Binding of a minibinder to an anti-restriction nuclease

Target, an anti-restriction nuclease from Caudoviricetes: MFKDYPAQPGVSLDTIPAICLKTWDNIRVQRKIVCAANVFRLIDDEKIVIPASRHYSKIMGGLAKMLKEKGIIQTNIVAGDNQGFIDQFDDYHTREDAFIIAQHSGQPFDAERNGHNRELFSEGLY

Starting binder, 79 residues: GWRAIEYEKSDFPEFPGVENVIVDVKDSPDENGRYKVRASILLHIGNVDYTQERPMFAKSPSKEGVKEAVKETVKKILN

The predicted pose of the binder on its target:
């Protein structure tokens, strides 16, 4: 028997995709998207996740450029699945997975600002 | 896959409010021969810096072809 914590009152977690759930032991918590994040590769090829308001907001762009100039990360611009989002657990999700999570969480969503796309853009949420 | 491209302020002289643009572009075209592009456009307007993210399509995956798609999107944002 699971102990369920939905993002909206009265939602059954059995009716939504598994990717929308953080599950451990007998606990299931529905994920919410918090903000944009990029995955950068360190010089040793290990990954770090850095969140910000948008994928190349001034803070993100400035930090990434500084880390590149200091020889900490391989490149200050990332593409593909290395542009994504974090949830309230700091777990990283691609744009496609984050779109699914946001669609089920009850978070306000603007499909037009998201470009009528099945990949999440931060403008779809804020 | 996707390929990242960075543009400087000097790449957009007709749009002085654009400070920086970073995009990623899909390497292969869709069924209509267009290339998916996702752009982050850093704007400076009225002493406020803010970024807008936009999906769009380019007719060419080259740096020049993607820049043309970005310019069209910037016109829509500023108008």
């Amino acid at each position: 028997m699971f102990k369920d914590y939905p993002a909206q009152p009265g939602v059954s977690l059995d009716t939504i995709p598994a990717i929308c759930l953080k599950t451990w032991d007998n606990i299931r918590v529905q994920r919410k998207i918090v903000c944009a994040a990029n995955v950068f590769r360190l010089i040793d090829d290990e990954k770090i996740v850095i969140p910000a308001s948008r994928h190349y907001s001034k803070i993100m762009g400035g930090l990434a450029k500084m880390l590149k100039e200091k020889g900490i990360i391989q490149t200050n611009i990332v593409a593909g699945d290395n542009q994504g989002f974090i949830d309230q657990f700091d777990d990283y999700h691609t744009r496609e997975d984050a779109f699914i999570i946001a669609q089920h969480s009850g978070q306000p969503f603007d499909a037009e600002r998201n470009g009528h796309n099945r990949e999440l853009f931060s403008e779809g949420l804020y | 896959g996707w390929r990242a491209i960075e543009y400087e302020k000097s790449d957009f002289p007709e749009f002085p409010g654009v400070e920086n643009v970073i995009v990623d572009v899909k390497d292969s075209p869709d069924e209509n021969g267009r290339y998916k592009v996702r752009a982050s456009i850093l704007l400076h307007i009225g002493n406020v810096d803010y970024t807008q993210e936009r999906p769009m399509f380019a007719k060419s995956p080259s740096k020049e072809g993607v820049k043309e798609a970005v310019k069209e999107t910037v016109k829509k944002i500023l108008n």

All structures and binding effects described here were predicted by computation, and none was measured in a laboratory.

The site consisted mostly of target loops: Arg54 to Ser57, Asn76 to Gly80, and a stretch including Glu119 and Phe121. Nearby helices supplied Lys58, Lys65, Arg95, Arg113, Ser122 and Glu123. The binder presented four strands. Strands 1 and 2 lay against target Ile77 to Gly80, strand 3 reached target Tyr56, Lys58 and Phe121, and strand 4 formed backbone hydrogen bonds with target Arg54 and Glu123. Each design was made from the best one so far, the working design, and compared with it. All mutations refer to the binder.

1. In terms of predicted binding, p.Asn20Ser in strand 2 was neither a gain nor a loss. Neither small polar side chain made steady contact with the target. Binder Glu53 gained a hydrogen bond to the backbone of target Ser122 without evident benefit, and the starting binder remained the working design.

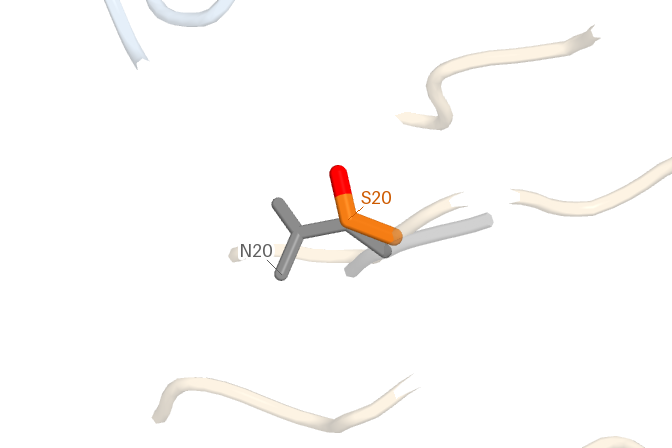
The mutation p.Asn20Ser, with the old side chain gray and the new one orange; target residues, blue in the close-ups, are too distant to appear here. The close-ups each come from a single predicted structure, whose polar contacts are dashed; only those that persist from model to model count as bonds in the text.

2. The combination of p.Arg3Thr in strand 1 with p.Arg38Ser and p.Leu43Tyr in strand 3 gave a binder likely looser than the working design. Binder Arg38 had hydrogen-bonded to the backbone of target Gly80, formed a salt bridge with Glu119 and rested against Arg95 and Phe121. The short serine kept only the Phe121 contact, and binder Thr51 lost its hold on target Tyr56. Positions 3 and 43 had little or no contact, making the arginine the likeliest source of the decline. The design was set aside.

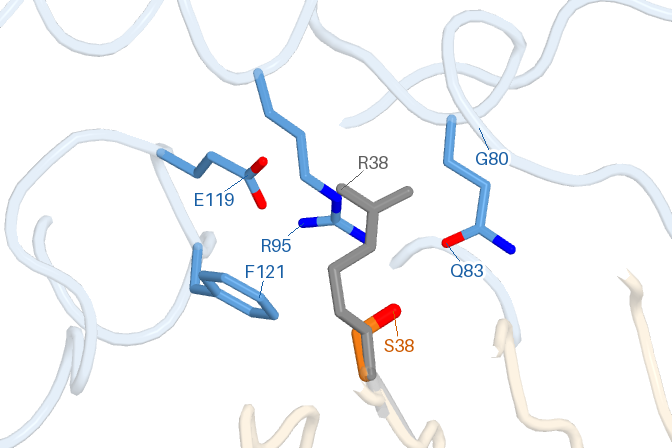
The mutation p.Arg38Ser with target Gly80, Arg95, Glu119 and Phe121.

3. One change was made in strand 1, p.Ala4Leu, and the predicted outcome was a decline. Binder Ala4 had touched target Ile77. Leucine also reached Val78 and Ala79, while binder Thr51 lost contact with target Ser57. The added bulk may have shifted the sheet, outweighing any benefit of more nonpolar contact. Alanine was retained.

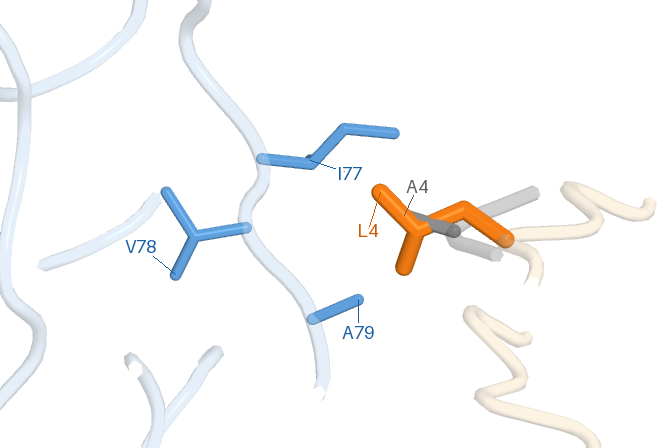
The mutation p.Ala4Leu with target Ile77, Val78 and Ala79.

4. Following p.Ile22Val in strand 2, the target was expected to be bound better. Valine, a strand-favoring residue one carbon smaller, met the same target residues, Tyr56 and Ile77. Binder Glu8 also gained a salt bridge to target Lys65. Less bulk may have let the sheet settle more comfortably, although the unchanged partners at position 22 did not establish this. This became the working design.

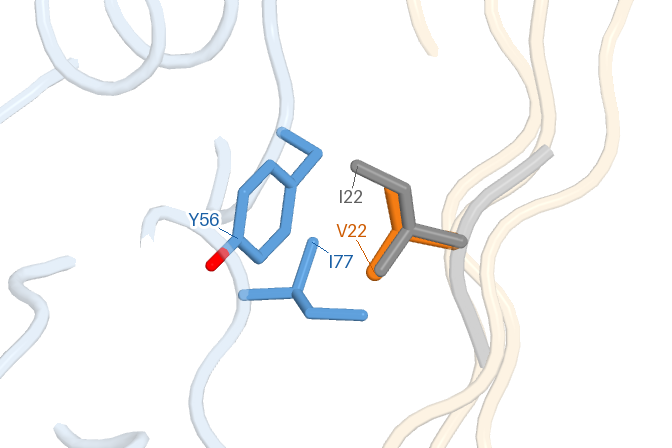
The mutation p.Ile22Val with target Tyr56 and Ile77.

5. Consider p.Trp2Arg, p.Arg38Ser and p.Arg54Ile, in strands 1, 3 and 4. Together they greatly harmed predicted binding. Binder Arg2 gained a salt bridge to target Glu119 but lacked the tryptophan's contact with Ala79. Binder Ser38 hydrogen-bonded to target Arg95 but gave up the links to Gly80 and Glu119. Binder Ile54, being nonpolar, could not replace the arginine's salt bridge to target Glu123. The new interactions apparently failed to cover these losses, and the design was dropped.

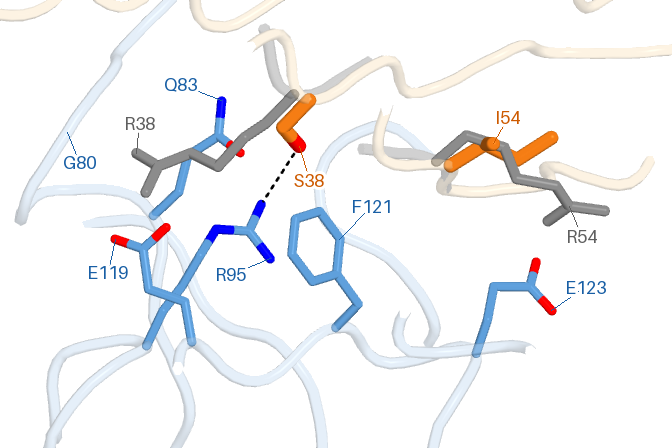
The mutations p.Arg38Ser and p.Arg54Ile with target Gly80, Arg95, Glu119, Phe121 and Glu123.

6. For modelled binding, p.Asn32Asp in a loop, p.Lys36Arg in strand 3 and p.Gln52His in strand 4 were jointly an improvement. Position 32 stayed clear of the target. Binder Lys36 had made no steady contact, but arginine, with its longer reach and broad hydrogen-bonding head, engaged target His116 and formed a salt bridge with Glu119. Binder His52 hydrogen-bonded to target Glu123, which glutamine had only grazed. Binder Tyr50 gained hydrogen bonds to target Arg54, Arg113 and Glu123, while binder Arg38 lost its bond to Gly80. All three mutations were carried forward.

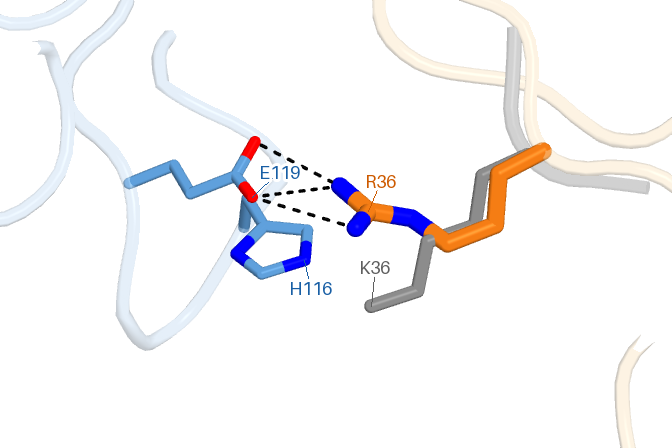
The mutation p.Lys36Arg with target His116 and Glu119.

7. With p.Asn20Ser, p.Arg36Lys and p.His52Gln, the binder was likely looser than the working design. The last two reversed earlier changes, and the bonds from binder positions 36, 50 and 52 disappeared. Ser20 lost only a faint touch on target Lys65. Since Asp32 remained and p.Asn20Ser alone had been neutral, the earlier gain probably came from Arg36, His52 or both. The working design stood.

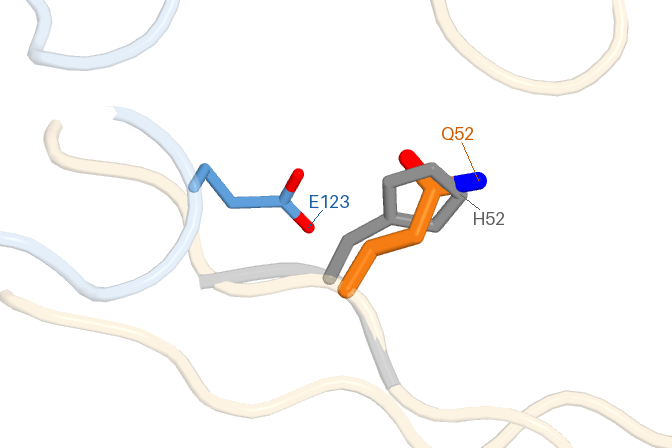
The mutation p.His52Gln with target Glu123.

8. A single change, p.Glu6Asn, was made in strand 1, and computed binding declined. Binder Glu6 had formed a salt bridge with target Lys65 and a hydrogen bond with Asn76, besides lying against Ile77. The shorter, neutral asparagine kept only the Ile77 contact, suggesting that charge, reach or both mattered. Glutamate was kept.

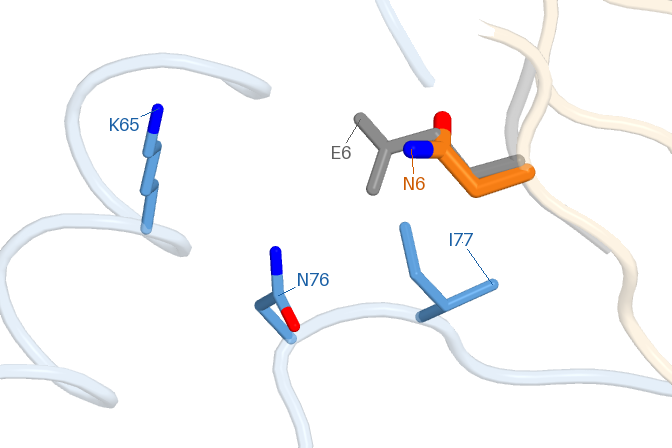
The mutation p.Glu6Asn with target Lys65, Asn76 and Ile77.

9. After p.Arg38Thr in strand 3 and p.Thr51Asn and p.Glu53Tyr in strand 4, the target was predicted to be bound far worse. No reliable complex emerged, so only the old contacts could be interpreted. Binder Thr51 had lain along target Arg54, Tyr56 and Ser57. Binder Glu53 had hydrogen-bonded to target His55 and Ser122 and formed a salt bridge with Arg95, a polar setting probably ill suited to a bulky ring. Arg38's bridge to target Glu119 was also forfeited, so no single cause could be named. None was adopted.

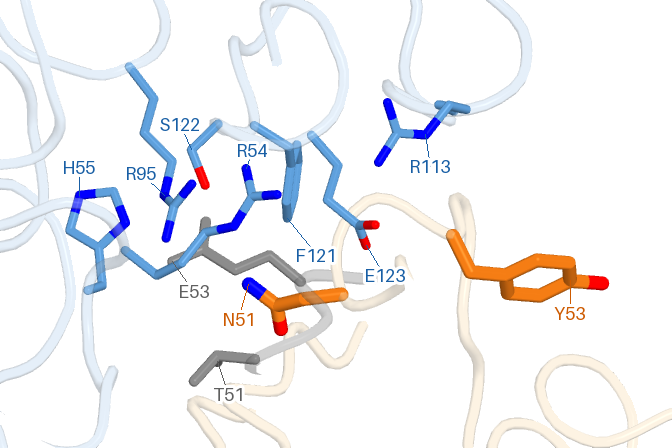
The mutations p.Glu53Tyr and p.Thr51Asn, laid onto the earlier design's pose, with target Arg54, His55, Arg95, Ser122 and Glu123.

10. The next case combined p.Glu6Pro in strand 1, p.Glu8Tyr in a loop and p.Glu53Ser in strand 4. It hurt predicted binding severely and left the binder's placement uncertain. Both acids near target Lys65 were removed, and proline, lacking a backbone amide hydrogen, may have disrupted its strand. Serine was probably too short to reproduce Glu53's bonds to target His55 and Ser122. The design was discarded.

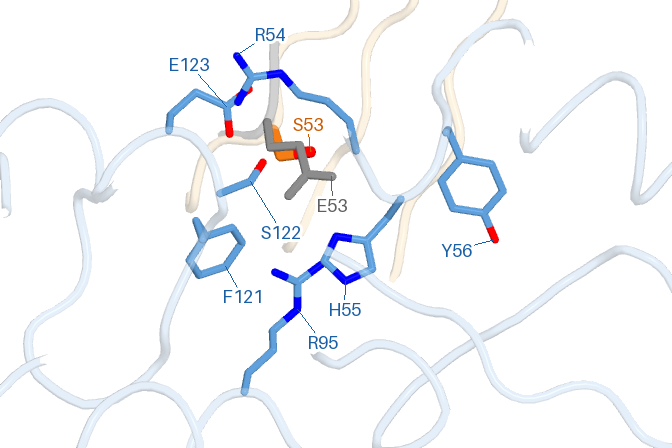
The mutation p.Glu53Ser with target His55, Arg95, Ser122 and Glu123.

11. In predicted binding, p.Ala4Leu, p.Ser40Pro and p.Tyr50Trp, in strands 1, 3 and 4, were a large step backward. No dependable pose was found. Leu4 had already been unfavorable alone, and proline put a strand-breaking residue where binder Ser40 had met target Tyr56. Tryptophan lacked the hydroxyl suited to Tyr50's bonds with target Arg54, Arg113 and Glu123. Any of these could have contributed, and none was kept.

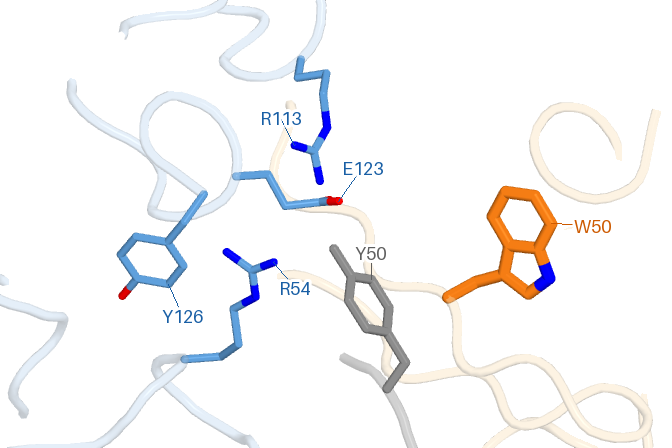
The mutation p.Tyr50Trp, laid onto the earlier design's pose, with target Arg54, Arg113, Glu123 and Tyr126.

12. The design carrying p.Arg38Leu in strand 3 with p.Tyr50Phe and p.Glu53Tyr in strand 4 was likely a far looser binder. It could not be placed with confidence. The mutations removed the positive charge facing target Glu119, the hydroxyl near Arg113 and Glu123, and the carboxylate near His55 and Arg95. Hydrophobic replacements presumably left these polar groups without suitable partners. The working design was unchanged.

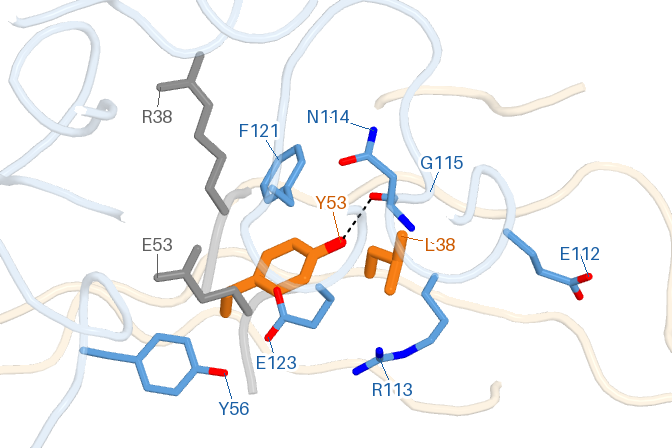
The mutations p.Glu53Tyr and p.Arg38Leu with target Tyr56, Arg113, Phe121 and Glu123.

13. Three changes were made, p.Ile5Met, p.Asp24Asn and p.Asp49Asn, in strands 1, 2 and 4, and the computed outcome was an improvement. Position 5 only brushed target Ile77 before and after. Binder Asn24 kept the aspartate's contacts with target Ala79 and Gly80 and added a hydrogen bond to the Val78 backbone. An amide can donate to a backbone carbonyl, as a carboxylate cannot, which offered a plausible but unisolated explanation. The gain came despite the loss of salt bridges from binder Asp49 to target Lys58 and from binder Glu53 to target Arg95. This became the working design.

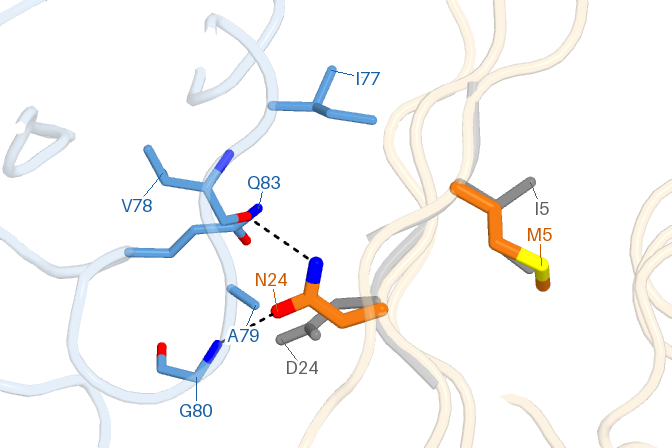
The mutations p.Asp24Asn and p.Ile5Met with target Ile77, Val78, Ala79 and Gly80.

14. Following p.Met5Ala in strand 1 and p.Glu53Lys and p.Pro55Ala in strand 4, much poorer binding was expected. No trustworthy arrangement was obtained. Lysine reversed the charge of a binder residue that had accepted hydrogen bonds from target His55 and Ser122, close to the positive Arg95. Alanine also offered less surface where binder Pro55 had rested on target Gly115 and Phe121. Both seemed likelier causes than the peripheral position 5. The design was not pursued.

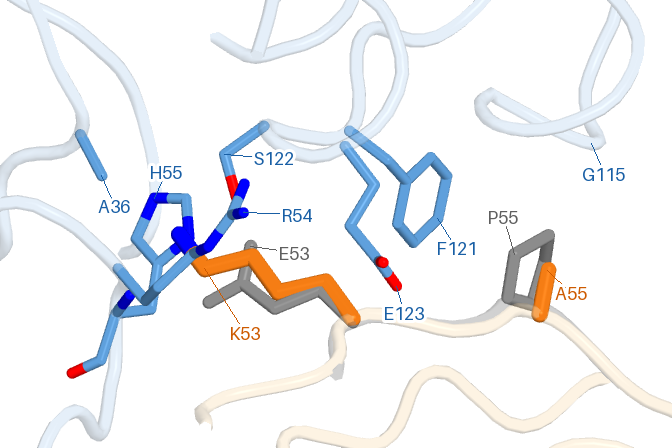
The mutations p.Glu53Lys and p.Pro55Ala, laid onto the earlier design's pose, with target His55, Gly115, Phe121 and Ser122.

15. Take p.Ala4Val, p.Leu42Phe and p.His52Glu, in strands 1, 3 and 4. They markedly weakened modelled binding. Binder Val4 still met target Ile77, but binder Glu6 and Val22 lost that contact and Asn24 lost its bond to Val78, consistent with crowding. Position 42 exchanged target Lys58 for Tyr56. Binder Glu52 gained a salt bridge to target Arg113 but set a negative charge beside Glu123, formerly the histidine's partner. New contacts from binder Arg38 and Glu53 evidently did not compensate, and the design was rejected.

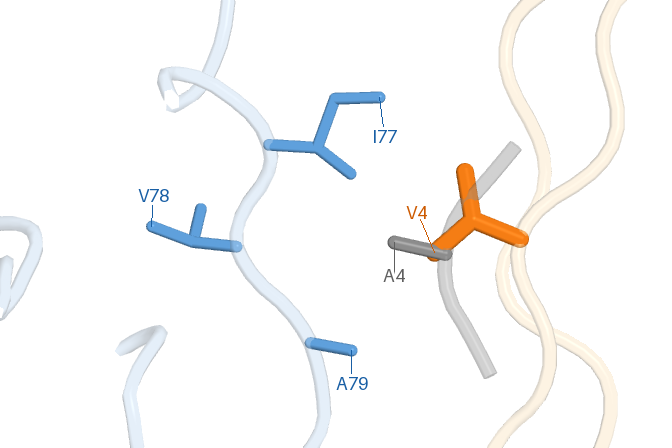
The mutation p.Ala4Val with target Ile77, Val78 and Ala79.

16. As to predicted binding, p.Glu6Gln, p.Arg36Ala and p.Glu53Gln, in strands 1, 3 and 4, were a large setback. Binder Gln6 kept the contact with target Ile77, but Ala36 could not reach His116 or Glu119. Binder Gln53 still bonded to target His55 but no longer to Ser122. Binder Tyr50 and Thr51 also lost hydrogen bonds to target Glu123 and Tyr56, respectively. The polar network appeared to have frayed in several places, and the working design was retained.

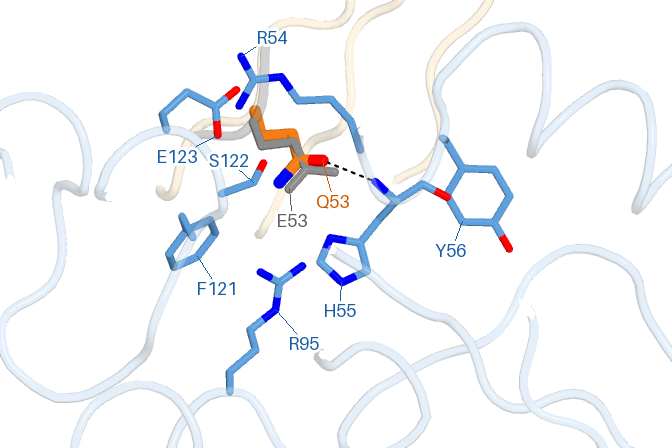
The mutation p.Glu53Gln with target His55, Arg95, Ser122 and Glu123.

Design 13 was the best overall, with a confidently modelled interface and predicted binding far better than at the start. It carried p.Ile5Met, p.Ile22Val, p.Asp24Asn, p.Asn32Asp, p.Lys36Arg, p.Asp49Asn and p.Gln52His.

Final binder: GWRAMEYEKSDFPEFPGVENVVVNVKDSPDEDGRYRVRASILLHIGNVNYTHERPMFAKSPSKEGVKEAVKETVKKILN

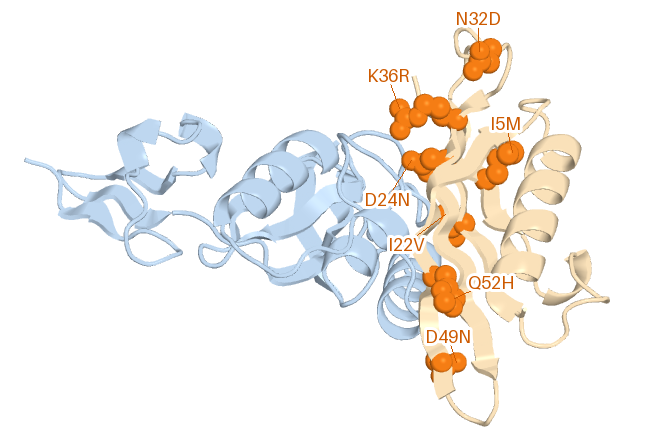
The final complex, with the target pale blue, the binder pale orange and the side chains that differ from the start as orange spheres.

The predictions favored a compact face against target Tyr56 and Ile77, with alanine at binder position 4 and valine at 22. Beside it, they favored an amide at 24 for the backbone of target Val78 and Gly80, and glutamate over asparagine at 6, although its salt bridge to Lys65 was absent from the final model.

Across the polar part of the site, they favored arginines at binder positions 36 and 38 facing target Glu119, and hydrogen-bonding Tyr50 and His52 with positive Arg54 around target Glu123. Binder Thr51 and Glu53 held the target's Arg54 to Tyr56 loop, and Pro55 covered Phe121. Every design that replaced Glu53 was predicted to be far worse, though, as with most of these polar positions, it was never changed alone.

The predictions argued against extra bulk at binder position 4, shortened arginines and loss of the carboxylate at 53. More tentatively, they disfavored new prolines within strands, an acid beside target Glu123 and hydrophobic substitutes in the polar network.